Student: The target is the iron donor protein CyaY from Myxococcia.

Target sequence: MEEKVYRQLVDQAFARIDAAFEDADPDLAESALSQGTLTVTFNNRLRLIISPQTPVRQIWVAFRDRAWHLDHQADTGSWVDDRGQGVELYRLVEQLAHEQAGLQIRV

Starting binder: SGEEERLERLRKEGRRLAEKLEALFKEAGEAIKKMDPKEKEKIKFAKAVLESNKQLFKVILKILEDDPETFVAMAKAIIESTEKLIKYAKQ

Predicted structure:
Amino acid sequence: MEEKVYRQLVDQAFARIDAAFEDADPDLAESALSQGTLTVTFNNRLRLIISPQTPVRQIWVAFRDRAWHLDHQADTGSWVDDRGQGVELYRLVEQLAHEQAGLQIRV
Amino acid sequence: SGEEERLERLRKEGRRLAEKLEALFKEAGEAIKKMDPKEKEKIKFAKAVLESNKQLFKVILKILEDDPETFVAMAKAIIESTEKLIKYAKQ
Repeated sequence: MEEKVYRQLVDQAFARIDAAFEDADPDLAESALSQGTLTVTFNNRLRLIISPQTPVRQIWVAFRDRAWHLDHQADTGSWVDDRGQGVELYRLVEQLAHEQAGLQIRV
Repeated sequence: SGEEERLERLRKEGRRLAEKLEALFKEAGEAIKKMDPKEKEKIKFAKAVLESNKQLFKVILKILEDDPETFVAMAKAIIESTEKLIKYAKQ
């Protein structure tokens, strides 16, 4: 994958996630982009860290005791972990927003 | 309390991982300096991985005190990546 294409896909993914929190109550959760990393902060102070790893064309995600390396799936437009854990980026964001903050968002 | 003790143990682990990462970044930098200068694309890739790992480390350092569990998880990923980078640079 060309770096320019990768950057476009990451920008689209981050824009989708950020847009999902635009309509949410900011007292429950907020997204913020800083130095290329997207952070979702929930009202329980836990943070979801979403960061590009450009040299390997991945998105890396961490929450609590878990971290995932996500590969882009061109046929579905999804980002899925590279170790068979069945974790997909957008569904993970939706699940954590609901579990941690009681939000029902659509990413 | 038990939760406060758990968080403090995680903070201590996080600080140890941060020190390990700083040492690994130095080791990776030295390994890259020793790469064959004809291997231009290999060197460019190695430098990019190291820089990306350093940038992510800076970001997660900000959460160490408030969310040490998430810090530790990401720090371990960066450590694994940087150790692989060192091996790659020495091949």

All structures and binding outcomes here come from computation, not from measurement.

What does A73->F do to the binder?

Tutor: It brings a large predicted loss. A73, in helix 3, rests against the target's D65 and R66, and with phenylalanine there is no reliable model of the complex. The ring is probably too big for that spot.

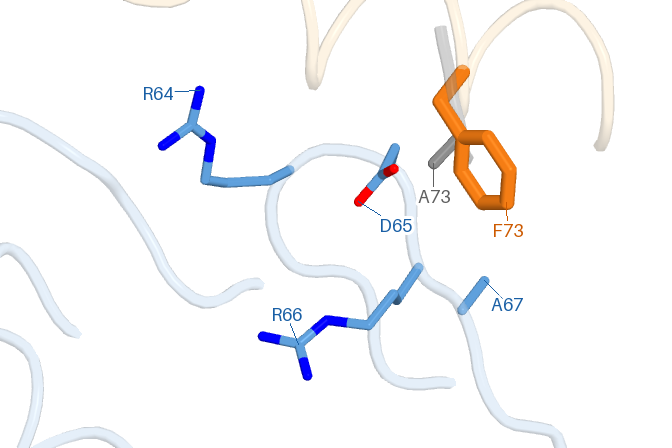
Close-up of A73->F near the target's R64, D65, R66 and A67, with the old side chain gray, the new one orange and target residues blue. Dashes in these pictures mark polar contacts in a single prediction; a bond that most other predictions lack is treated as absent in the text.

Student: What about A48->L in helix 2?

Tutor: Predicted binding is weaker. Alanine and leucine both lie against the target's P55, so the added bulk finds no new partner. The contacts alone don't explain the loss.

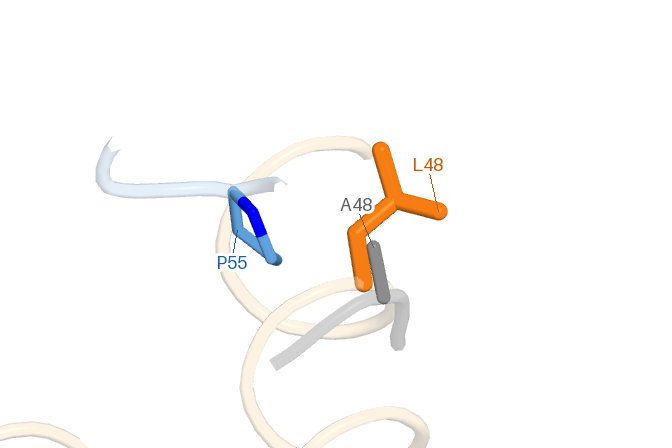
A48->L beside the target's P55.

Student: And K40->P + D66->E?

Tutor: That is a predicted gain, and the mutant becomes the baseline. Both sit in helix 2, where position 40 has no lasting target contact either way. D66 forms a salt bridge with the target's R45, while the longer E66 reaches both R45 and R47. That may help, but the two edits' effects can't be separated.

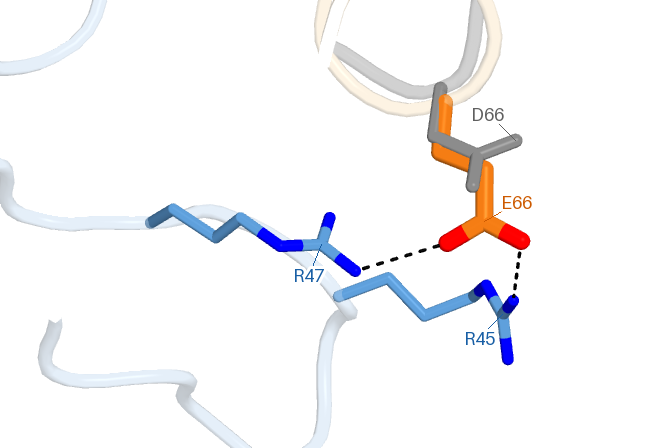
D66->E with the target's R45 and R47.

Student: How does F45->I + I63->Q fare?

Tutor: It is expected to hurt badly, and no trustworthy bound structure emerges. In the baseline's helix 2, F45 leans on the target's P55, and I63 on its R47 and I49. Losing the ring or making a hydrophobic contact polar could each be responsible.

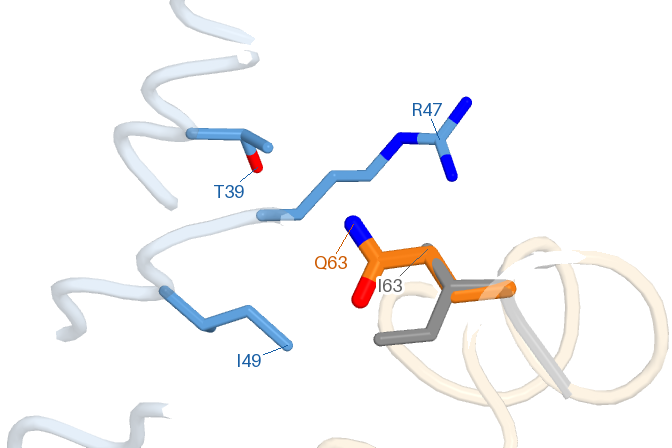
I63->Q near the target's T39, R47 and I49.

Student: What happens with L56->F + A77->L?

Tutor: The pair is predicted to be deleterious. In helix 2, F56 keeps leucine's contact with the target's S51 and adds W60. In helix 3, L77 extends beyond the target's W60 to A67, W68 and H69. Despite these and other new contacts, the binder's F45 and V49 leave the target's P55, and its V59 leaves T37. The extra bulk may lever helix 2 out of place.

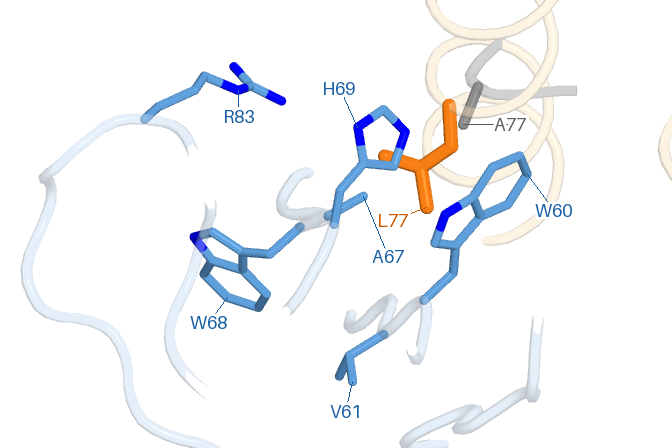
A77->L among the target's W60, V61, A67, W68, H69 and R83.

Student: And A77->S alone?

Tutor: Predicted binding is stronger, so S77 joins the baseline. Serine keeps alanine's contact with the target's W60 and adds a hydrogen bond to its H69. The hydroxyl seems to find a partner while taking little extra room.

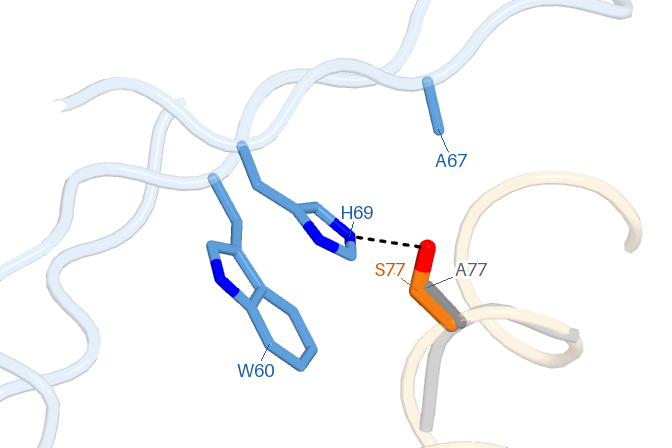
A77->S with the target's W60, A67 and H69.

Student: What of F45->V + A73->G?

Tutor: The predicted loss is large. V45 no longer holds the target's P55, and G73 gives up packing against its D65, only grazing R64 and A67. Both edits remove contact surface, and glycine may also loosen helix 3, so either could be to blame.

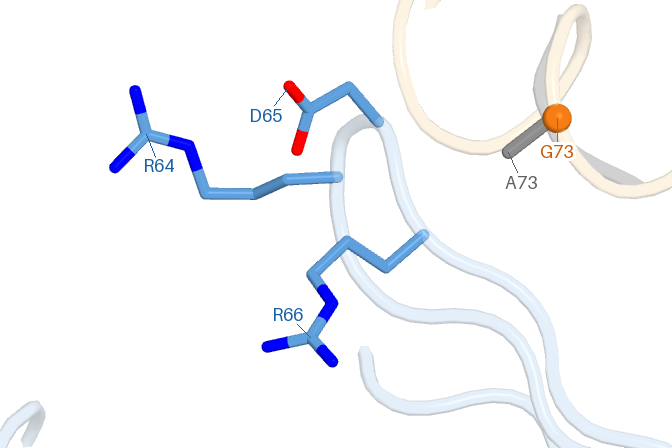
A73->G near the target's R64, D65 and R66.

Student: How about K58->E + A73->T?

Tutor: This mutant is predicted to be beneficial, and both edits carry forward. K58, in helix 2, has no stable partner, whereas E58 hydrogen-bonds to the target's Q35. T73 hydrogen-bonds to the backbone of the target's R64 and nestles against D65, R66 and A67. Threonine plausibly fills a space too tight for phenylalanine, though its share of the gain is unknown.

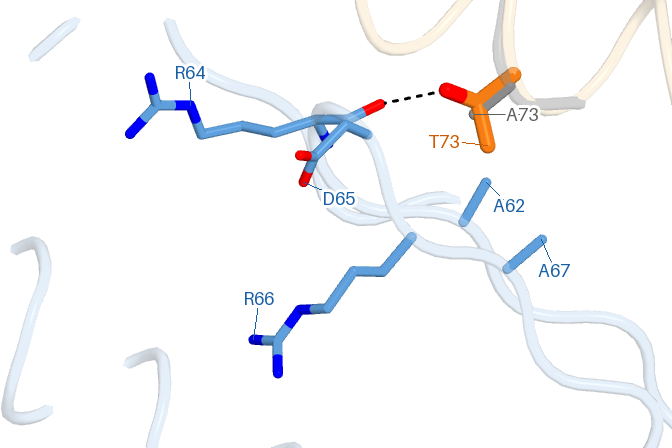
A73->T with the target's A62, R64, D65, R66 and A67.

Student: Does S52->A change anything?

Tutor: It is predicted to be neutral, so serine stays. Either residue at this helix 2 position sits against the target's P55, suggesting that the hydroxyl is dispensable.

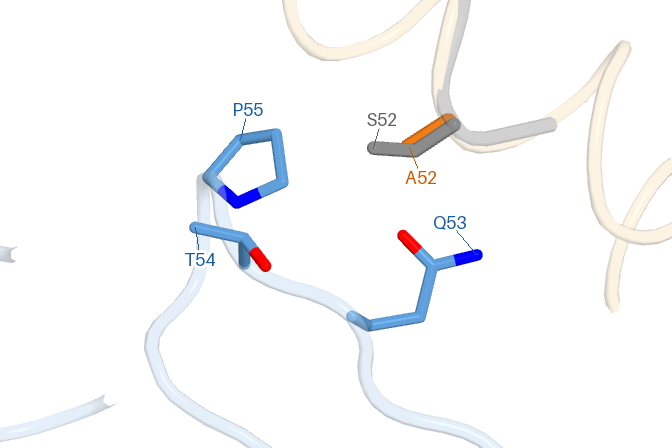
S52->A beside the target's Q53, T54 and P55.

Student: And N53->S + E69->Q?

Tutor: Predicted binding is about the same, and the baseline stands. N53, in helix 2, only brushes the target's Q53, and serine has no regular contact. In helix 3, Q69 still lies against the target's R64 and D65. It loses glutamate's salt bridge to R64 but also its like-charge clash with D65, and these may cancel.

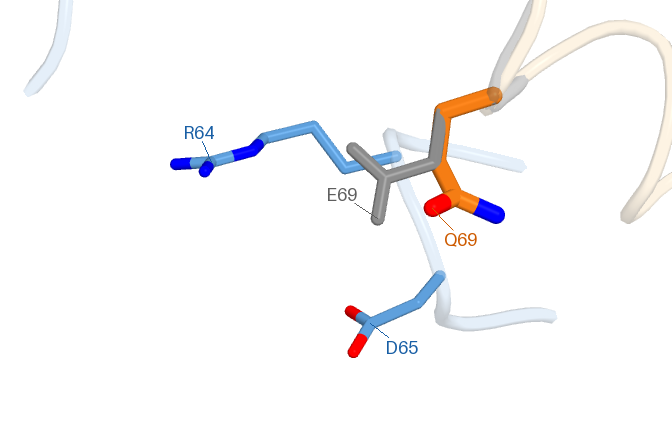
E69->Q with the target's R64 and D65.

Student: What if two starting residues return, with E58->K + E66->D?

Tutor: No real change is predicted, so the glutamates remain. The binder's positions 58 and 62 both lose hydrogen bonds to the target's Q35. D66 pairs with the target's R47, where this baseline's E66 pairs with R45. Apparently either acid can serve those arginines, and the Q35 bonds add little.

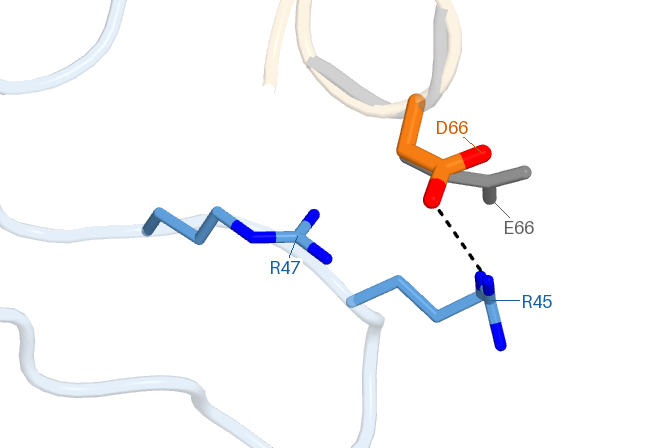
E66->D with the target's R45 and R47.

Student: What does E69->K do?

Tutor: It is expected to hurt. Lysine still touches the target's R64 and D65, but the salt bridge is gone. The mutant with glutamine loses that bridge without a predicted cost, so the likelier problem is a positive charge beside R64.

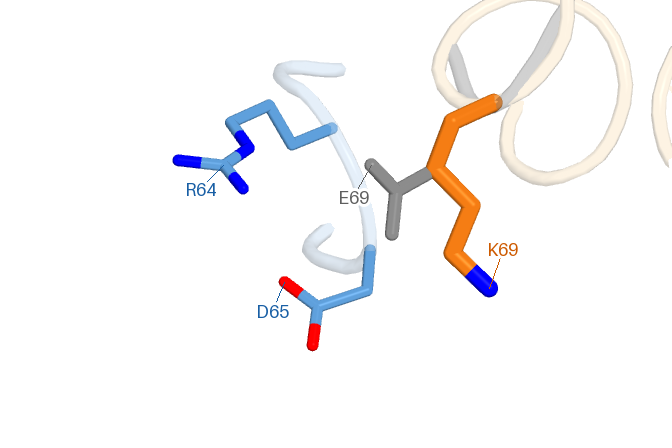
E69->K beside the target's R64 and D65.

Student: And E69->D + S77->D?

Tutor: Predicted binding is much weaker. The shorter D69 touches the target's R64 but loses the salt bridge and the contact with D65. D77 keeps serine's contacts with the target's W60 and H69, yet the binder's M74 comes away from W60 and V61. A charge next to tryptophan may disturb this hydrophobic patch, though neither edit is tested alone.

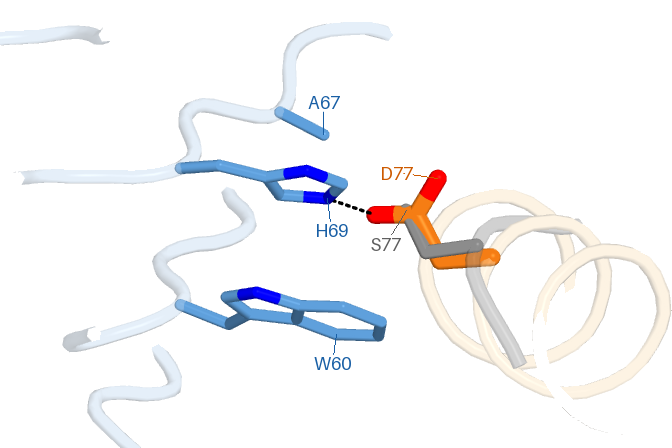
S77->D with the target's W60, A67 and H69.

Student: What comes of A48->Y + S77->F?

Tutor: Together they are predicted to be neutral, and neither is kept. Y48 retains the target's P55, adds packing with E3 and T54, and hydrogen-bonds to E3 and R7. F77 trades the hydrogen bond to the target's H69 for broader packing across W60, A67, W68 and H69. Large residues can evidently fit here, although one edit may be offsetting the other.

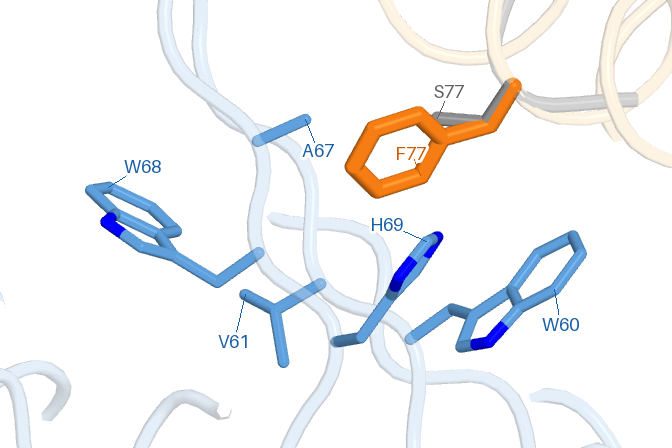
S77->F among the target's W60, V61, A67, W68 and H69.

Student: How about I78->V?

Tutor: Predicted binding is essentially unchanged, so I78 stays. Both residues in this helix 3 position only skim the target's W60, so one carbon fewer probably matters little.

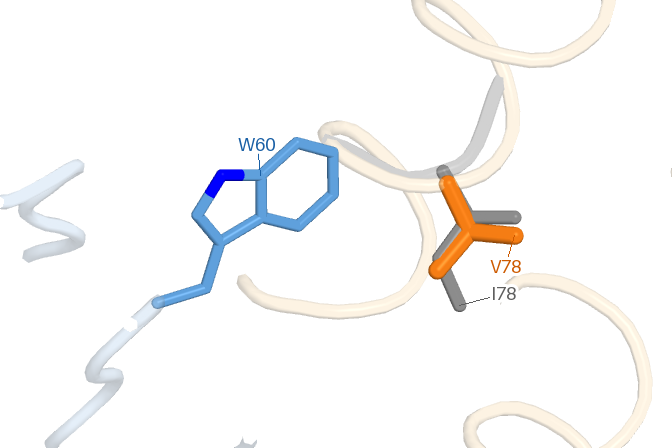
I78->V near the target's W60.

Student: And K12->E + E58->K?

Tutor: The predicted effect is neutral, leaving the baseline as it is. Position 12, in helix 1, has no persistent target contact with either charge. The binder's positions 58 and 62 again lose their hydrogen bonds to the target's Q35. This suggests that T73 supplies most of the predicted gain from K58->E + A73->T.

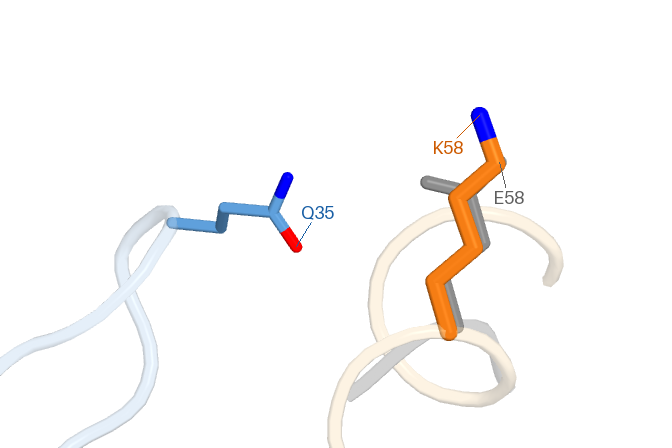
E58->K beside the target's Q35.

Student: What does A48->I do?

Tutor: It gives a predicted loss. Like leucine, isoleucine reaches only the target's P55, and the binder's M74 also loses contact with the target's V61. Bulk here may unsettle the fit unless it finds new partners, as tyrosine does.

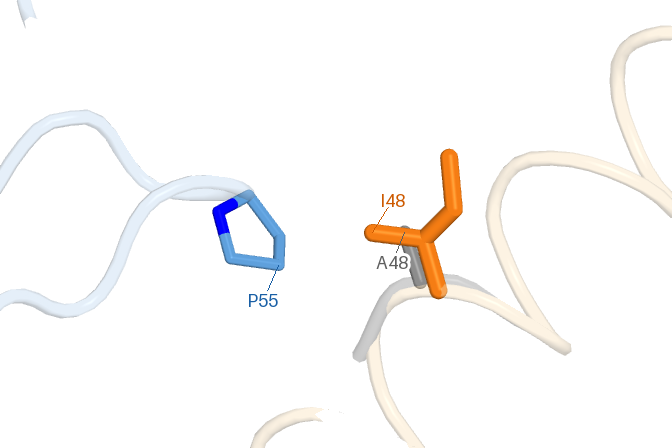
A48->I beside the target's P55.

Student: Which design is best overall?

Tutor: The baseline carrying K40->P + K58->E + D66->E + A73->T + A77->S. Its predicted binding is much stronger than the starting binder's, and its interface is modelled with confidence.

Final binder: SGEEERLERLRKEGRRLAEKLEALFKEAGEAIKKMDPKEPEKIKFAKAVLESNKQLFEVILKILEEDPETFVTMAKSIIESTEKLIKYAKQ

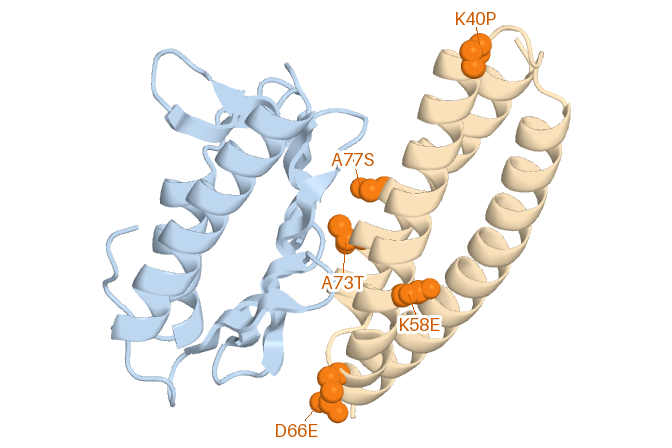
The whole final complex, with the target pale blue, the binder pale orange and side chains that differ from the start as orange spheres.

Student: So what does this target want from a binder?

Tutor: The predictions favor hydrophobic packing from helices 2 and 3, edged by small polar residues. The binder's F45, A48 and V49 cover the target's P55, its I63 meets R47 and I49, and its M74 lies across I49, W60, V61 and A62. Keeping F45 and I63 looks prudent, although they are only changed alongside other edits.

The models also favor threonine at binder position 73, bonded to the backbone of the target's R64, and serine at 77, between the target's W60 and H69. Either acid suits binder position 66, facing the target's R45 and R47, and glutamate or glutamine appears to suit 69. Binder positions 52, 58 and 78 tolerate the changes tried.

The predictions argue against phenylalanine at binder position 73, leucine or isoleucine at 48, and lysine at 69. Glycine at 73, aspartate at 69 or 77, and L56->F + A77->L are suspect too, with the blame shared among paired edits.